An arginine projects from a helix in the middle of this site, with hydrophobic side chains and glutamates close by. The target is the molybdopterin synthase sulfur carrier subunit from a Chloroflexota bacterium, and the binder is an antibody Fv. All structures and changes in binding described here are computed, not measured.

Target: MRIKVRGFLTVREVLGGPKELTLEMNEATIAGLLRELSIQFGESFEKMFFDPESGVVNGQVAILVNGRHHSHLPDGLNTVLKDGDDVALFPPIAGG

Starting Fv: VH: QVQLQQSGPELVRPGASVKMSCKASGYTSTSLLIHWVKQRPGQALEWIGMIWSLLLEITLNQKFRGKATLNVDKSSNTAYMQLSSLTSEDSAVYYCARDRGPIDYWGQGTTLTVSS VL: DIQMTQSPASLSASVGETVTITCRASENINDNLTWYQQKQGKSPQLLVYNADNLAEGVPSRFSGSGSGTQFSLKINSLQPEDFGGYFCQHRISGRLTFGGGTKLEVK

A model of the two together, with the target as the first chain:
């Protein structure tokens, strides 16, 4: 199946520029998508989206599946993605 | 330099369980993505599953559900695989391998012999 | 699920010869095909990724080609160290699928 991924603001640069990219995946969850993005885009993606000690997703980022925040989905990061799903990624909000 | 060091050979009886390890060293990365692969003598490689240290995500080959259990210790950069209810069909070399898109590093293998 | 069919299963050749090993996918996998070398009693080593990209340190006598469903690994002017096992592999969503392997033996 094919998943559309869009990075916004500083995420756009981490993903190689201001464009949509398509990932070919087979029966993947949001967690699986994040894994594949980490492989493709490396430590800059991992540093932005994860706490490296605990491994949890950075609470200041947003991951939207077809416009819905992952925390509002019943299965959260374990949500199964479908062919043609649109995943939008937003960077952490600066504290202060 | 990156290395995957696997635990030593195991000789066990049918019906037992075994736990083998795969320690990654030479890394500066904060995450570890490890595959486990089975190879019986003279046979092709068979994928068992993978574990990712971030989110503790696990994916198993359906054939190995109930047989293999994967874990990772993030603090020691060590992945573990436990095989249960061992039979002679489980006698094989088991590899761990790091996934960076291509699988770029493989451990030396752990030989498991299941013998009555 | 995607199946990888590799041929031949075994092949005999002499030093200096050129050989070709093929791998067929049961469905279109674009260029997502990797080749490994595995010498007897040893762990696999990466040769080619994304169908035609040589891994660092791999001699130029190795080359990969193909896309879609049909892929080849070619070894020009075989050297003594090239004898051993070869297999293809497809990766998607963290899952691996391996070809059945080819044993390349000295004639």
């Amino acid at each position: 199946m094919r998943i559309k991924v869009r990075g916004f603001l500083t995420v756009r640069e981490v993903l190689g520029g201001p464009k949509e990219l398509t990932l070919e995946m087979n029966e993947a969850t949001i967690a699986g998508l994040l894994r594949e993005l980490s492989i493709q885009f490396g430590e800059s993606f991992e540093k932005m989206f994860f706490d490296p000690e605990s491994g949890v997703v950075n609470g200041q980022v947003a991951i939207l599946v077809n416009g819905r925040h992952h925390s509002h989905l019943p299965d959260g990061l374990n949500t199964v993605l479908k062919d043609g799903d649109d995943v939008a990624l937003f960077p952490p909000i600066a504290g202060g | 330099q990156v290395q995957l060091q696997q635990s030593g050979p195991e000789l066990v009886r049918p019906g037992a369980s075994v736990k083998m390890s795969c320690k990654a060293s030479g890394y500066t990365s904060t995450s570890l993505l490890i595959h486990w692969v089975k190879q019986r003598p003279g046979q092709a490689l068979e994928w068992i599953g993978m574990i990712w240290s971030l989110l503790l995500e696990i994916t198993l080959n359906q054939k190995f559900r109930g047989k293999a259990t994967l874990n990772v210790d993030k603090s020691s950069n060590t992945a573990y695989m436990q095989l249960s209810s061992l039979t002679s069909e489980d006698s094989a070399v088991y590899y761990c391998a790091r996934d960076r898109g291509p699988i770029d590093y493989w451990g030396q293998g752990t030989t498991l012999t299941v013998s009555s | 699920d995607i199946q990888m069919t590799q041929s031949p299963a075994s092949l005999s050749a002499s030093v200096g010869e050129t050989v070709t090993i093929t791998c067929r996918a049961s469905e279109n996998i674009n260029d997502n095909l990797t080749w490994y070398q595995q010498k007897q009693g040893k762990s696999p080593q990466l040769l080619v990724y994304n169908a035609d990209n040589l891994a660092e340190g791999v001699p130029s006598r190795f080359s990969g080609s193909g896309s879609g469903t049909q892929f080849s690994l070619k070894i020009n002017s075989l050297q003594p160290e090239d004898f051993g096992g070869y297999f293809c592999q497809h990766r998607i969503s963290g899952r691996l699928t391996f070809g059945g392997g080819t044993k390349l033996e000295v004639k």

Numbering runs sequentially along each chain. HC and LC mark the binder's heavy and light chains, and residues without either label belong to the target. The parent is the best design so far.

That arginine is Arg35. At the start it forms a salt bridge with HC Glu57 and lies against HC Leu33, Met50 and Trp52. CDR-H2 also covers a hydrophobic patch around Phe50, CDR-H1 reaches Glu46, and CDR-L3 meets Met25, Asn26 and Glu36.

Combining HC S29L with LC S93G sharply reduces predicted binding. HC Ser29 only grazes Glu46 in the parent, whereas LC Ser93 hydrogen-bonds to the Asn26 backbone and, through its own backbone, to Arg35. Glycine might loosen CDR-L3, but the variant has no reliable pose and either substitution could be responsible.

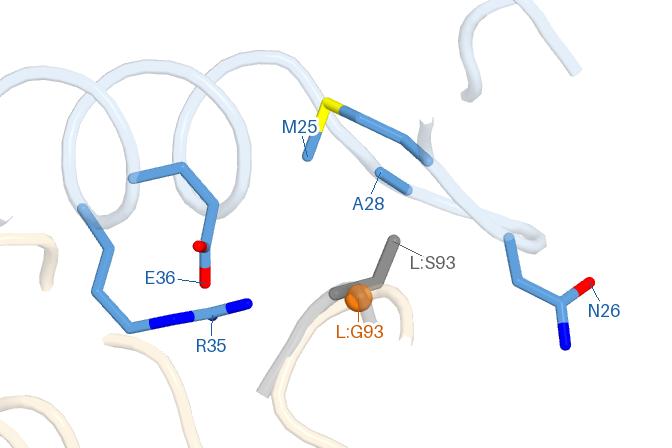
LC S93G overlaid on the parent's pose near target Asn26, Arg35 and Glu36, with the old side chain gray, the new one orange and target residues blue. Only one of the repeated predictions is pictured each time, with dashes for its possible hydrogen bonds; only those that persist from model to model count as bonds in the text.

With HC M50Y and LC S93I, the modelled interface deteriorates. HC Tyr50 hydrogen-bonds to Arg35 where methionine packed against it. LC Ile93 gives up the serine's hydrogen bonds and merely brushes Glu27 and Ala28, while HC Glu57 loses its packing on Arg35 and LC Ile92 loses Met25. The new bond apparently cannot offset these losses.

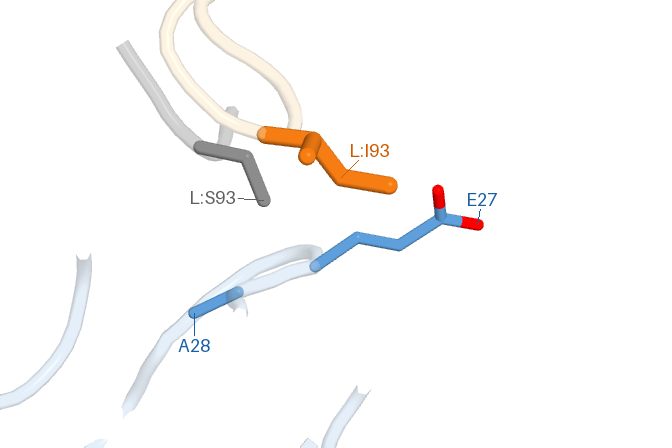
LC S93I near target Glu27 and Ala28, with the parent overlaid on the new pose.

HC T30K/L55K/E57W is strongly disfavored by the calculation. In the parent, HC Thr30 touches Pro52, HC Leu55 nestles among Ala31, Phe50, Val56 and Leu77, and HC Glu57 pairs with Arg35. No dependable pose emerges. Putting a charge in a greasy patch and removing a salt bridge are both plausible causes.

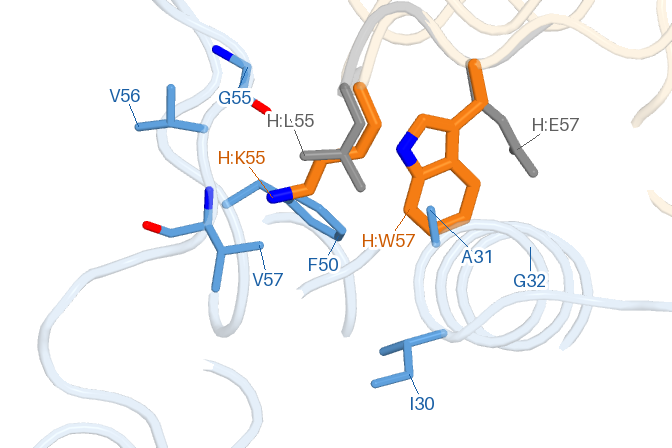
HC L55K/E57W superimposed on the parent's pose near target Ala31, Gly32, Phe50 and Val56.

HC E57D leaves predicted binding essentially unchanged. The shorter aspartate keeps the Arg35 salt bridge but loses the packing on Ala31 and Arg35 and the hydrogen bond to the Gly32 backbone. LC Arg91 also stops crowding the like-charged Arg35. Charge may matter more than reach here, and the parent keeps its glutamate.

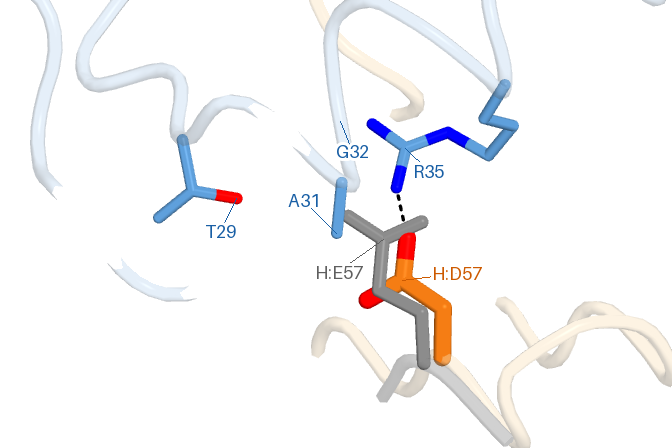
HC E57D beside target Ala31, Gly32 and Arg35.

HC L55Y is predicted to be very harmful. The leucine's hydrophobic contacts and its backbone hydrogen bond to Gly55 give way to a model with no trustworthy placement. A long, rigid ring with a polar tip probably fits this patch poorly.

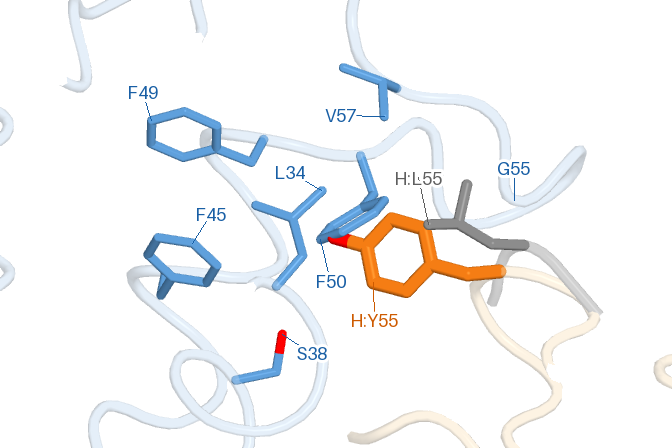
HC L55Y overlaid on the parent's pose near target Leu34, Phe49, Phe50 and Val57.

HC W52Q is expected to hurt badly. The tryptophan in CDR-H2 spans Leu34, Arg35, Ser38 and Phe50, and with glutamine the complex cannot be modelled convincingly. An indole offers a broad face to both hydrophobic groups and arginine, which a small amide presumably cannot replace.

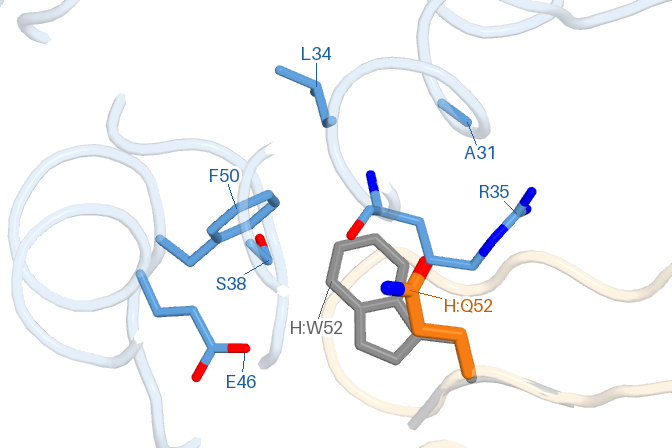
HC W52Q superimposed on the parent's pose among target Leu34, Arg35, Ser38 and Phe50.

LC I92Q reduces predicted binding. Isoleucine rests on Met25 and Asn26, while glutamine makes only a glancing contact with Gln40. HC Leu33 also loses Ile39 and HC Met50 loses Arg35, suggesting that this nonpolar CDR-L3 contact helps seat the whole Fv.

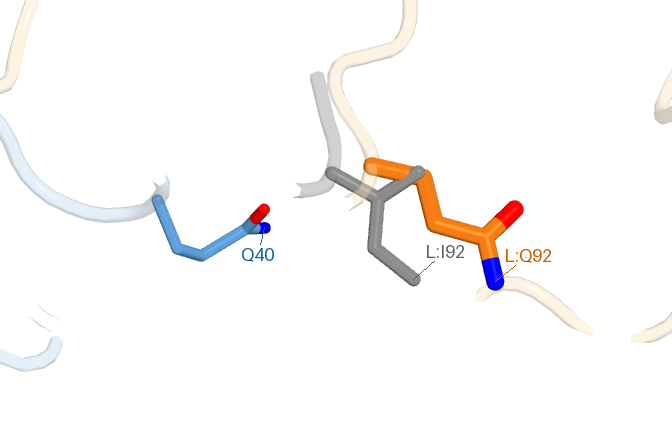
LC I92Q near target Gln40, with the parent overlaid on the new pose.

LC D31K/G94P improves the modelled interface and becomes the parent. LC position 31, in CDR-L1, has no persistent target contact before or after. LC Pro94 loses the glycine's backbone hydrogen bond to Glu36 and only skims Arg35, but LC Ser93 leaves Asn26 and hydrogen-bonds through its side chain to Arg35 and Glu36. HC Ser31 gains a backbone bond to Glu46, and LC Arg91 moves clear of Arg35. Proline may reshape the loop usefully, though the charge reversal could also contribute.

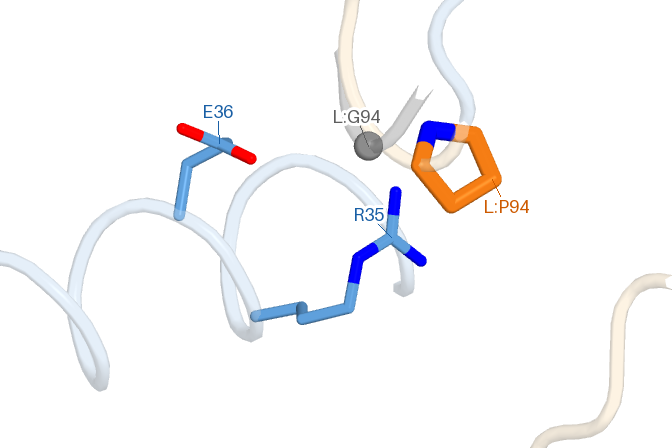
LC G94P next to target Arg35 and Glu36.

LC I92L is predicted to be harmless, with no real gain. Leucine keeps the Met25 and Asn26 contacts and adds Glu24, so either aliphatic shape seems to serve. Isoleucine stays.

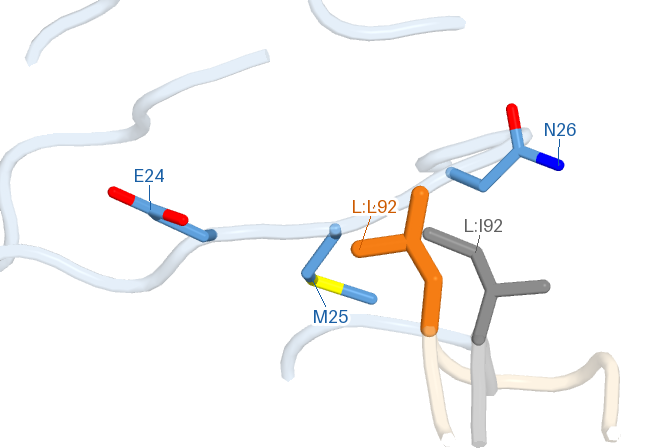
LC I92L against target Glu24, Met25 and Asn26.

HC I58T/R100G together with LC S93P is favored by the calculation, and all three are carried forward. HC position 58 stays off the target, and HC position 100, in CDR-H3, remains at the fringe of Ile39. LC Pro93 trades the serine's hydrogen bonds for packing on Met25 and a backbone bond to Asn26, while still touching Glu36. LC Pro94 now reaches Glu27, and HC Leu54 loses Gly55. Adjacent prolines may stiffen CDR-L3 in a suitable shape, but their contribution cannot be separated from the HC changes.

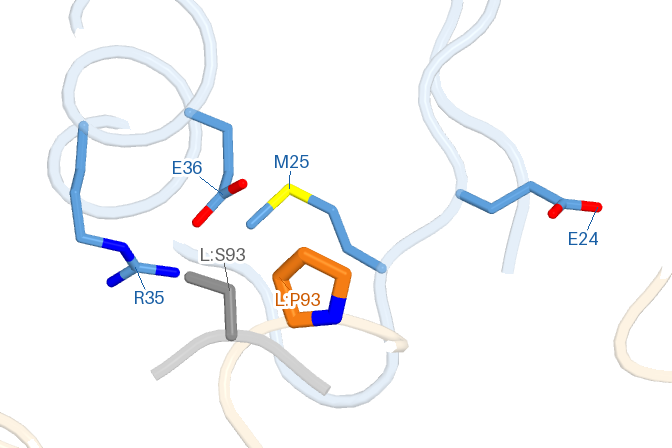
LC S93P near target Glu24, Met25, Arg35 and Glu36.

Predicted binding falls steeply with HC L55P. Leucine touches Ala31, Phe50 and Leu77 in this parent, and proline keeps only Phe50. HC Trp52 also loses Ser38, and HC Ser31 loses its backbone bond to Glu46. Proline likely leaves the patch underfilled and may distort CDR-H2.

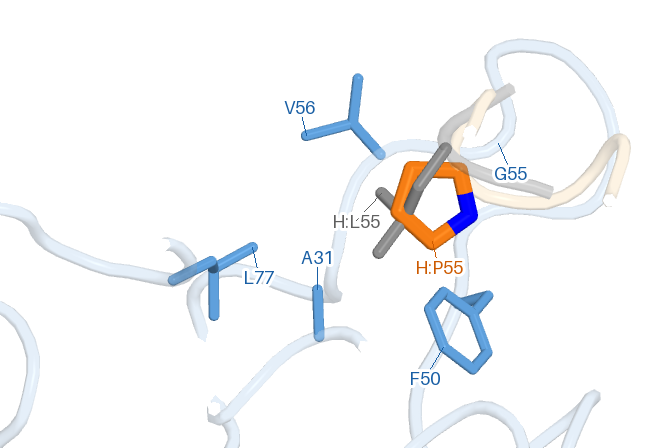
HC L55P beside target Ala31, Phe50 and Leu77.

For HC W52I/L55Y, the modelled interface deteriorates severely. Both residues flanking Phe50 are replaced, and no credible pose remains. Since tyrosine at HC position 55 was already strongly disfavored alone, this says little about isoleucine at HC position 52.

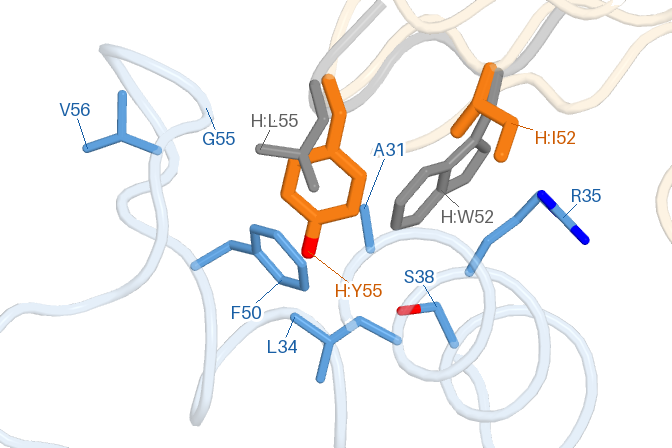
HC W52I/L55Y overlaid on the parent's pose around target Leu34, Arg35, Phe50 and Val56.

LC N30E is expected to help, and it joins the parent. The CDR-L1 asparagine packs against Glu24 and hydrogen-bonds to it. Glutamate has no lasting contact in this model, and LC Asn32 loses its bond to Glu24 too. The contacts do not explain the gain, although attraction to nearby Arg2 is a possibility.

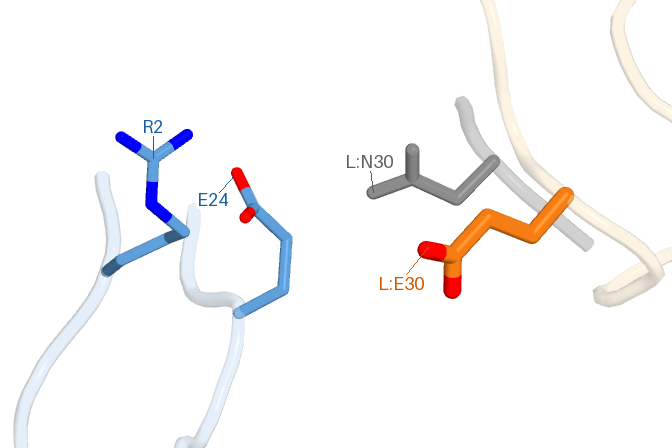
LC N30E near target Arg2 and Glu24.

HC G100Y is disfavored by the calculation. Tyrosine makes no more than the glycine's marginal contact with Ile39, and LC Arg95 picks up Asn26. The extra bulk buys no packing of its own, but the contacts give no clear reason for the decline.

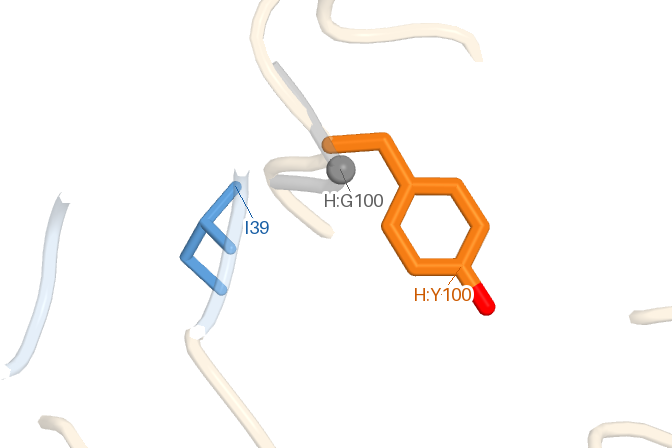
HC G100Y near target Ile39.

With HC L33Y/D99G, predicted binding is greatly reduced. HC Tyr33 lies against Arg35 and Ile39 just as leucine does, HC position 99 still only brushes Ile39, and LC Ile92 gains Glu24. These contacts do not account for so large a drop. Crowding by the ring or a more flexible CDR-H3 could be involved.

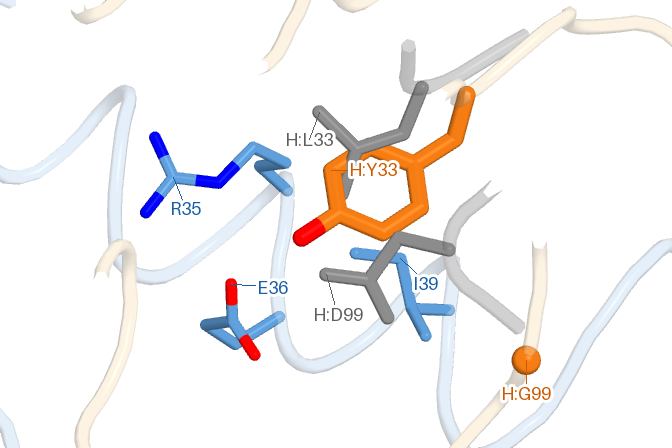
HC L33Y/D99G beside target Arg35, Glu36 and Ile39.

HC T30Y/L55I is predicted to be harmful. HC Thr30 by now makes side-chain and backbone hydrogen bonds to Glu46, which tyrosine exchanges for packing on Glu43, Glu46 and Pro52. HC Ile55 holds Ala31 and Phe50 but misses Leu77. Either loss could explain the result.

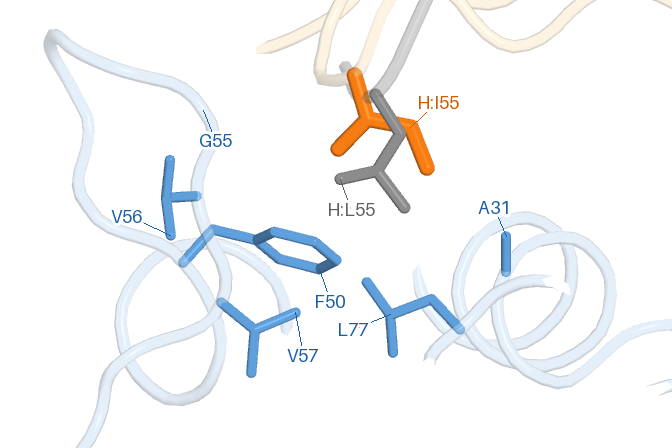
HC L55I near target Ala31, Phe50 and Leu77.

HC L33A improves predicted binding and is kept. Alanine in this CDR-H1 position gives up Arg35 but retains Ile39. HC Asp99 now packs on Ile39 as well, despite coming close to the like-charged Glu36. The smaller side chain may let the helix settle nearer CDR-H3, which would fit the poor showing of the variant containing HC Tyr33.

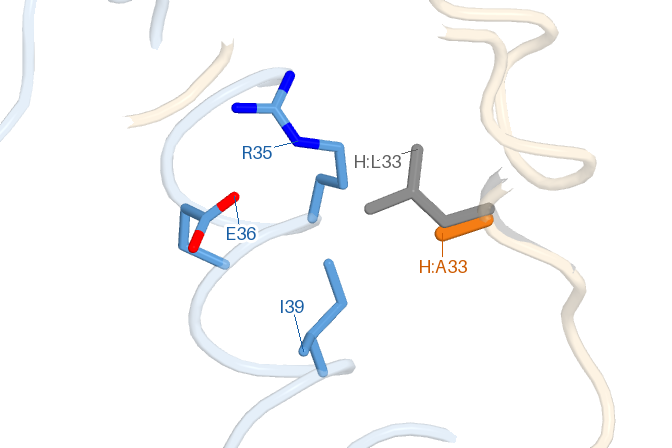
HC L33A beside target Arg35, Glu36 and Ile39.

That variant is the best overall, with predicted binding much improved over the start and a confidently modelled interface. It carries HC L33A/I58T/R100G and LC N30E/D31K/S93P/G94P. In its model LC Glu30 does form a salt bridge with Arg2, lending some support to the electrostatic explanation.

Final Fv: VH: QVQLQQSGPELVRPGASVKMSCKASGYTSTSLAIHWVKQRPGQALEWIGMIWSLLLETTLNQKFRGKATLNVDKSSNTAYMQLSSLTSEDSAVYYCARDGGPIDYWGQGTTLTVSS VL: DIQMTQSPASLSASVGETVTITCRASENIEKNLTWYQQKQGKSPQLLVYNADNLAEGVPSRFSGSGSGTQFSLKINSLQPEDFGGYFCQHRIPPRLTFGGGTKLEVK

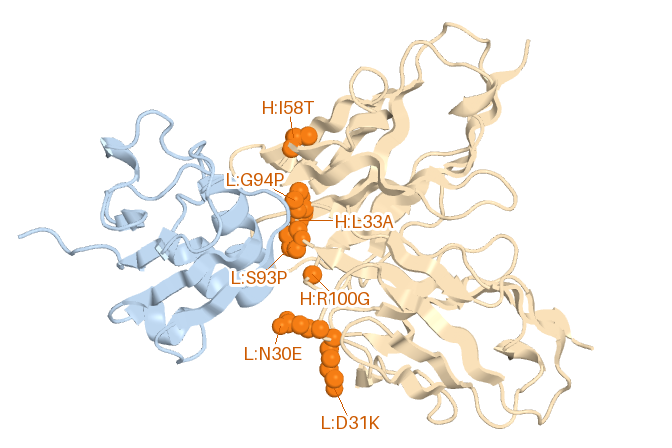
The final complex, with the target pale blue, the binder pale orange and side chains that differ from the start shown as orange spheres.

For this target, the predictions favor a hydrophobic CDR-H2 core, with tryptophan at HC 52 across Leu34, Arg35 and Phe50, and leucine at HC 55 reaching Ala31, Phe50 and Leu77. Either acidic residue at HC 57 can pair with Arg35. The small hydroxyl residues at HC 29 to 31 supply hydrogen bonds to Glu46, and alanine is preferred to leucine at HC 33, beside Ile39.

On the other chain, the calculation favors isoleucine or leucine at LC 92 against Met25, and glutamate at LC 30 near Arg2, while LC Arg91 pairs with Glu36. Prolines at LC 93 and 94 belong to favored variants, though neither was tested alone. The substitutions to avoid, by prediction, are glutamine at HC 52 or LC 92, tyrosine or proline at HC 55, and tyrosine at HC 100, with bulk at HC 33 also suspect.